The target was an NYN domain-containing protein from Antribacter, and the sequence used may be just one of its domains. The binding site comprised a strand, a nearby helix and the adjoining loops.

Target sequence: MTTQRKTRHHIHILKLATGRTLHVVDVENLLGTGALTSDAVRYARQVVTRVVPFAETDATVVGVSSSQAMLALSTWHPALRVAHLGHDGADLALLDALSDDRVARFSAVTICSGDGIFADRIAAIAAQGIRTTVVAPSGCLSHRLRLAAHTVIEIPVPFHPAPATAA

Starting minibinder, 76 residues: SESLEELSKEDLKMVKGLGKEGFEIIIPPDVDEKELRKILREHLSILERWAEKYNIEYSVERRKDGSVVIRIRKKN

Predicted structure:
């Protein structure tokens, strides 16, 4: 058991009281690989939703860095699923999703990534009075991002999904 | 490893999961013209073949920043 259980309970209570959450998810970061299968993505979703509630009124964006990885995202819906090609594509897809106009519609934001590239954006969102939660694999969370977010949830690493049975 | 036949299996799962939100593929503006044409050829040849078979639609749009977005969703 980890501190995640207490933090998860606190976030759940705030969500019920205050409104909608925007969830942005880098499944490649969570799984530690860009070689995704639909079963691995399903597993990642199960792990995340066990520690952070995803209500029906919430919005979700899932970003990846390749169109091949995009095909694996079929098991994560409803969600806007974005493959931003190029270097740091998943990061760019999620930074784009965290636009001022979009985040202003929500009372809370969850980012599922340990990457420090999000630290400044998360700090800015938090400064607007929006509750911020980071979900990241243990040992992969940047120090700057840890300091920027209101709540941190660390997932045990590595992820070990069941082997994929379909090609 | 991923042949067109393997992508077809994954595309069946994708079609069942598309919904209203769909998928987006963003090609950044700094991809040179030769590489852009290669990327578009690869994706559109697959989508063109599967759109009729799986009742999906797609569009290609160039945004003001020069990026190219392919959007894919279910027709129904």

The binder's first strand paired with the target backbone from Arg81 to Leu85, while its first helix lay against target Leu71. All structures and effects on binding described here were computed, not measured.

## Trial 1

Binder Met14 was changed to His, Ile25 to Ala and Ile26 to Val. Met14 had rested on target Leu71 and Ile25 on Leu85, while Ile26 touched Val82 and His84 and paired its backbone with Ala83 and Leu85. Computed binding fell steeply, and no reliable pose emerged. The combined loss of hydrophobic surface may have been responsible.

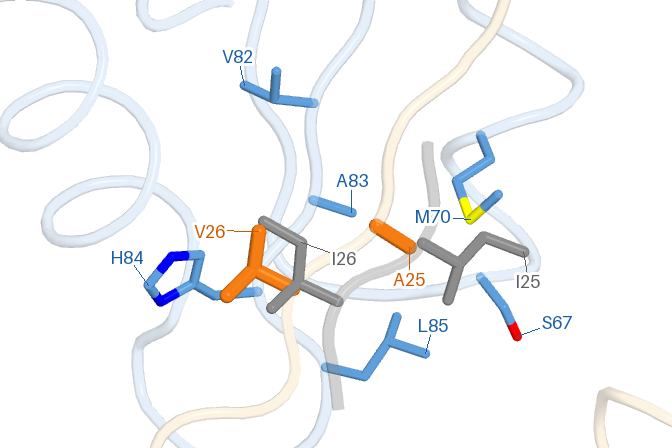
Ile26 to Val and Ile25 to Ala near target Met70 and Val82 to Leu85, with old side chains gray, new ones orange and target residues blue. Dashes in these pictures mark polar contacts in a single prediction; some don't hold up in repeat predictions, and the text doesn't count them.

## Trial 2

The edits were Lys13 to Glu, Phe23 to Gln and Tyr58 to Phe. Lys13 had grazed target Ser38 and Ser74, Phe23 lay against Met70 and Arg81, and Tyr58 had no lasting contact. The variant scored below the working design. Glu13 brushed target Ser74 and His77. Gln23 kept the ring's partners, but a polar amide probably suited Met70 less well.

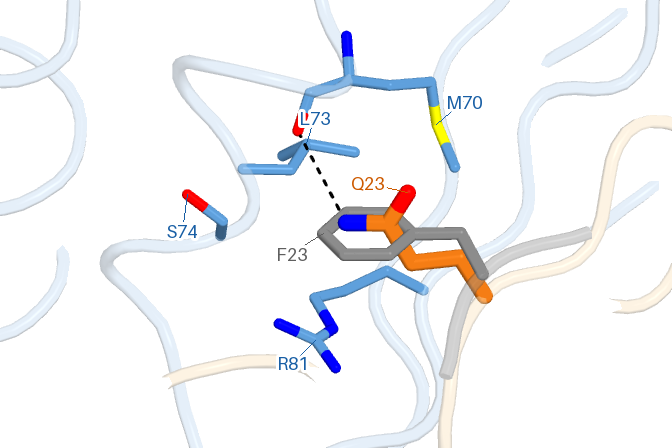
Phe23 to Gln beside target Met70, Leu73, Ser74 and Arg81.

## Trial 3

Glu6 to Ile altered a position without stable target contact, and Pro28 to Ile replaced a ring resting on target His84 and Leu85. Computed binding dropped sharply, leaving the pose uncertain. The proline may have helped shape the loop after the pairing strand.

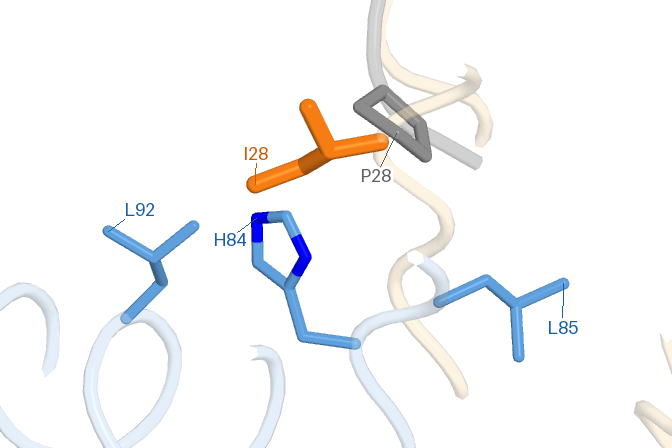
Pro28 to Ile, overlaid on the earlier pose, with target His84, Leu85 and Leu92.

## Trial 4

This trial combined Asp11 to Ile, Met14 to His and Gly22 to Gln. Met14 had leaned on target Leu71, which Asp11 only skimmed, and Gly22 lightly touched Ala79 to Arg81. It scored far below the working design and could not be placed reliably. As in trial 1, polar histidine may have been a poor partner for Leu71, though neither trial isolated it.

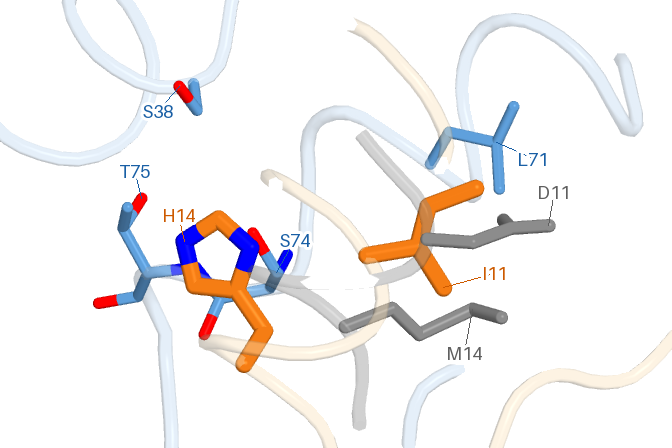
Met14 to His and Asp11 to Ile, overlaid on the earlier pose, near target Ser38, Leu71, Ser74 and Thr75.

## Trial 5

Lys9 went to Arg, Glu21 to Arg and Ile27 to Pro. Lys9 had no regular partner, Glu21 sat against target Pro78 and Ala79, and Ile27 just reached Leu85. Computed binding went far down, with no dependable pose. Proline could have distorted the pairing strand, although the charge reversal at position 21 was another candidate.

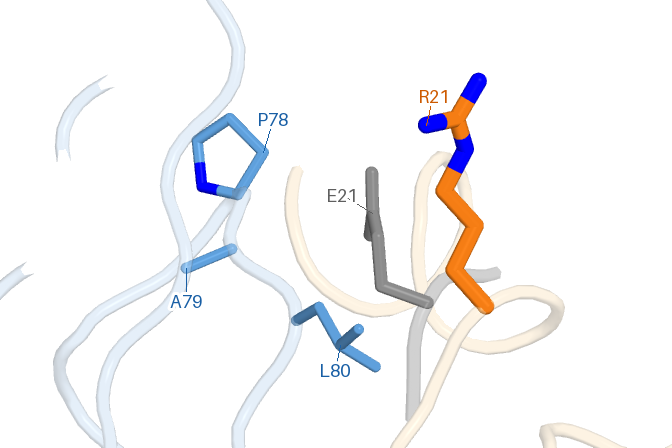
Glu21 to Arg beside target Pro78, Ala79 and Leu80.

## Trial 6

The sole edit was Glu24 to Ile. The glutamate had touched target Leu80, with backbone hydrogen bonds to Arg81 and Ala83. Computed binding went up, and this became the working design.

Ile24 kept those contacts and added target Val82. Its branched, nonpolar side chain favors strands and probably suited the Leu80 and Val82 patch better than a charge did. Binder Lys13 also gained target Leu71, Met14 reached Met70, and the Gly22 backbone bonded to Arg81, while Pro28 lost His84.

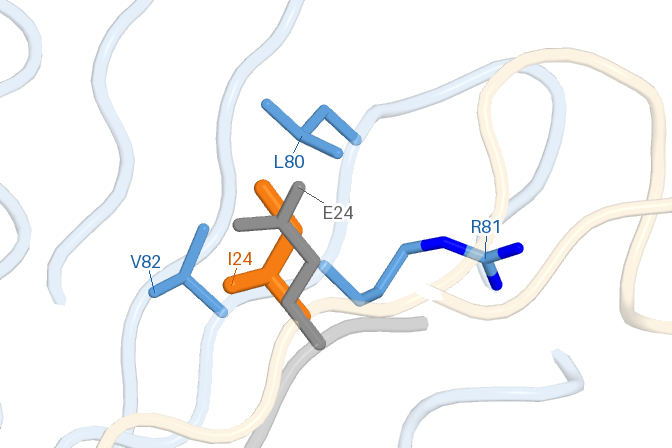
Glu24 to Ile with target Leu80, Arg81 and Val82.

## Trial 7

Met14 to Ile was paired with Lys38 to Arg. Met14 had covered target Met70 and Leu71, whereas Lys38 had no consistent contact. The pair scored above the working design, and both edits were carried forward. Ile14 held the same partners, Arg38 stayed clear, and binder Phe23 gained target Leu73. The less flexible isoleucine may have fitted the hydrophobic patch more snugly, but its share could not be separated.

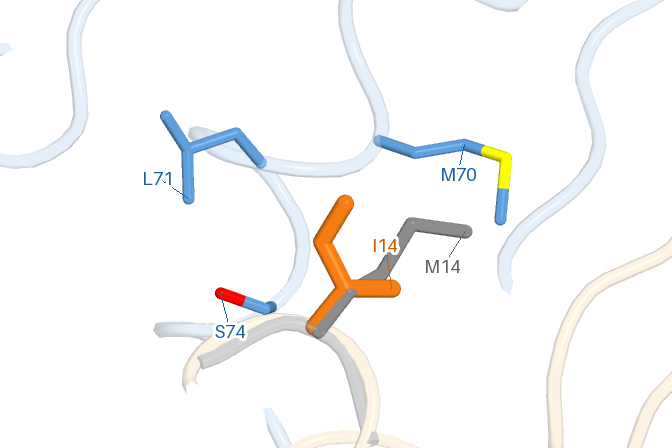
Met14 to Ile beside target Met70, Leu71 and Ser74.

## Trial 8

Ile14, on target Met70 and Leu71, was changed to Tyr, and Ile26, on Val82 and His84, to Lys. Computed binding went down. Both positions kept their contacts, and Lys26 even formed a salt bridge with target Asp96, but binder Ile25 lost Leu85. The new charge pair apparently did not offset poorer packing from one or both edits.

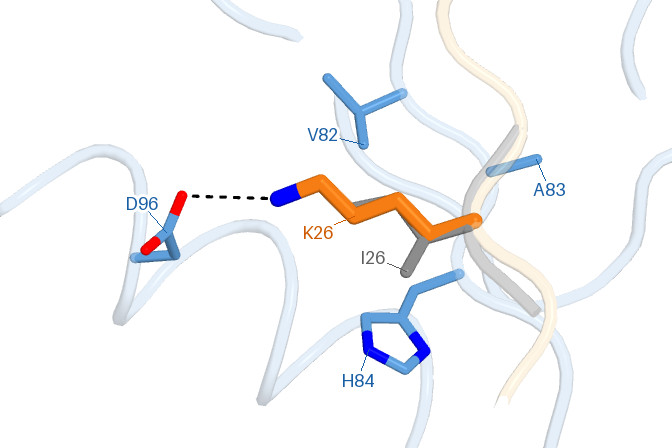
Ile26 to Lys with target Val82, Ala83, His84 and Asp96.

## Trial 9

Gly22 to Gln and Ile26 to Pro both altered residues whose backbones bonded to the target, Gly22 at Arg81 and Ile26 at Ala83 and Leu85. The result scored far below the working design, without a trustworthy pose. Proline lacks the amide hydrogen used in strand pairing, though losing the glycine may also have mattered.

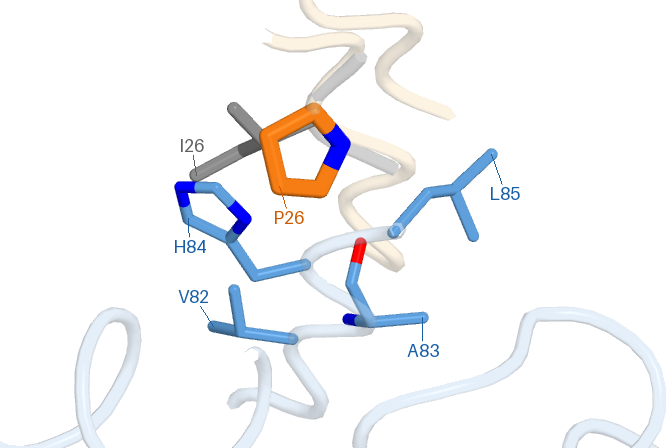
Ile26 to Pro, overlaid on the earlier pose, along target Val82 to Leu85.

## Trial 10

Gly22 to Ala added just a methyl group where the binder backbone bonded to target Arg81. Computed binding fell a long way. Ala22 still paired with the Arg81 backbone but lost the glycine's additional bond to that residue, and binder Glu21 came off target Leu80. This loop probably needed a shape that glycine adopts most easily, which would also fit the Gln22 variants.

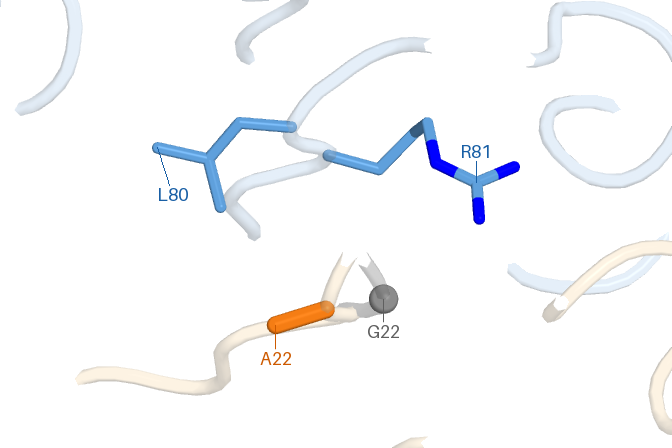
Gly22 to Ala beside target Leu80 and Arg81.

## Trial 11

Leu18, whose backbone bonded to target Arg81, became Glu, and Ile39, which rested on Leu85, became Asn. The variant scored far below the working design. Neither new residue held a contact, and the pose shifted: binder Glu10 and Lys13 left target Leu71, and Ile14 left Met70. Polar replacements may have loosened the packing that positioned the helices.

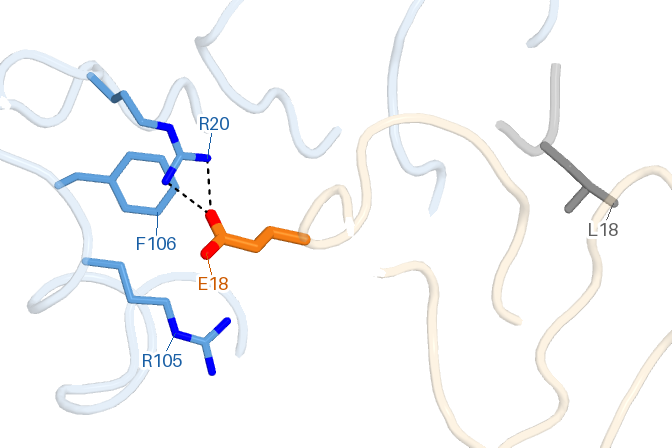
Leu18 to Glu, with the old binder overlaid on the new pose, near target Arg20, Arg105 and Phe106.

## Trial 12

Lys34 to Glu, Leu47 to Pro and Arg71 to Lys all changed binder positions lacking persistent target contact. Computed binding declined. The new residues also stayed clear, while binder Lys13 gained a hydrogen bond to target Ser38 and Ile25 lost Leu85. The contacts offered no clear explanation.

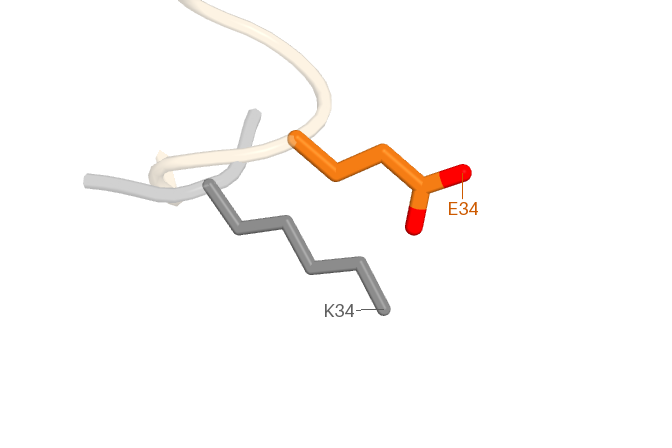
Lys34 to Glu, with the old binder overlaid on the new pose and no target residue close enough to draw.

## Trial 13

The edits were Lys9 to Glu, Asp11 to Glu and Leu47 to Pro, none at a position steadily touching the target. Together they scored above the working design and were all kept.

The new side chains made no lasting contact either. However, binder His43 moved its hydrogen bond to the backbone of target Ser67, His43 and Ile72 settled against Met70, and Ile25 left Ser67. The benefit was presumably indirect, and since Pro47 also appeared in trial 12, it could not be credited alone.

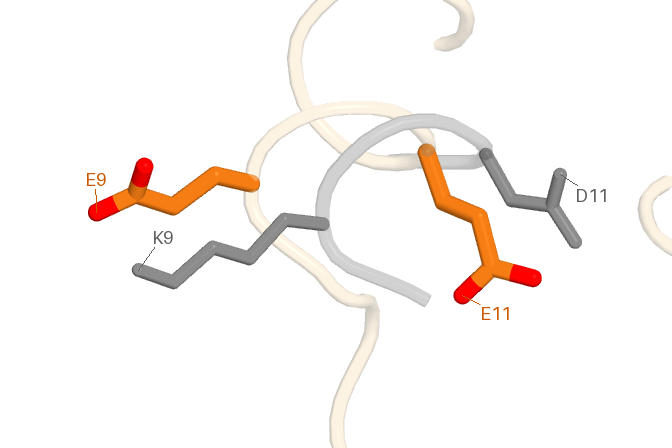
Lys9 to Glu and Asp11 to Glu, with no target residue close enough to draw.

## Trial 14

Leu18 to Glu was tried by itself, at the residue whose backbone bonded to target Arg81. Computed binding plunged. The bond vanished, the pose shifted, and the first helix lost the same Met70 and Leu71 contacts as in trial 11, so this edit alone was enough to cause the disruption. Since the bond came from the backbone, the leucine side chain probably served to hold the helix in place.

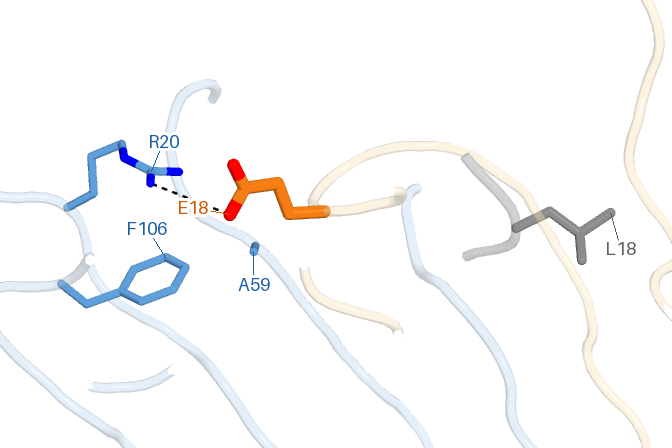
Leu18 to Glu, with the old binder overlaid on the new pose, near target Arg20, Ala59 and Phe106.

## Trial 15

Glu10 went to Leu, Ile26 to Thr and Glu42 to Asp. Glu10 had touched target Leu71, Ile26 had paired with the target strand and touched His84, and Glu42 had hydrogen-bonded to Gln68. This variant scored far below the working design.

Leu10 and Thr26 kept their contacts, but Asp42, probably too short, lost target Gln68. Binder Ile24 also lost Val82, and His43 lost Met70 and the Ser67 backbone. New contacts from Phe23 to target Ser74 and Pro28 to His84 evidently did not compensate.

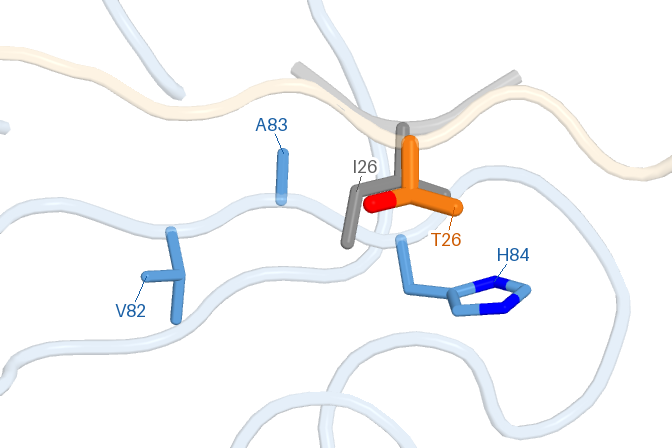
Ile26 to Thr with target Val82, Ala83 and His84.

## What the predictions favor

The best design came from trial 13 and scored far above the start, with a confidently modelled interface. It carried Lys9 to Glu, Asp11 to Glu, Met14 to Ile, Glu24 to Ile, Lys38 to Arg and Leu47 to Pro.

Final sequence: SESLEELSEEELKIVKGLGKEGFIIIIPPDVDEKELRRILREHLSIPERWAEKYNIEYSVERRKDGSVVIRIRKKN

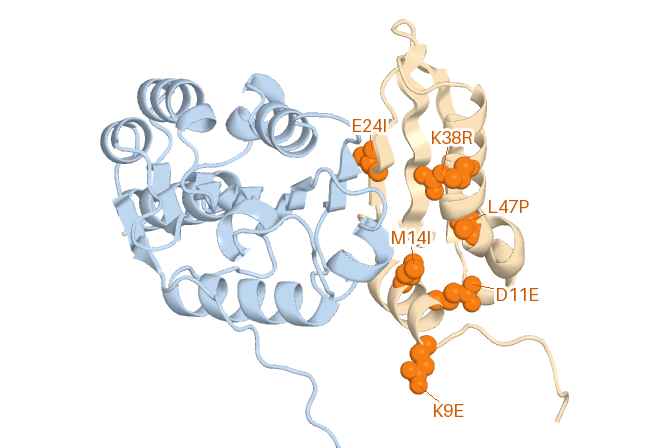
The final complex, with the target pale blue, the binder pale orange and side chains differing from the start as orange spheres.

The predictions favored a binder strand paired with target Arg81 to Leu85 and lined with hydrophobic side chains. The clearest gain came from Ile24 over target Leu80 and Val82. The best design also placed Phe23 and Ile25 against target Met70, Ile26 against His84, and Ile14 across Met70 and Leu71. On the second helix, Ile39 covered target Leu85, while polar Glu42 and His43 bonded to Gln68 and Ser67.

Single edits argued for keeping Gly22 and Leu18, whose backbones engaged target Arg81, and against a side chain at 22 or a negative charge at 18. Combined edits argued more tentatively against proline within the pairing strand, polar residues at positions 14, 23 and 26, and trading hydrophobic packing for a salt bridge.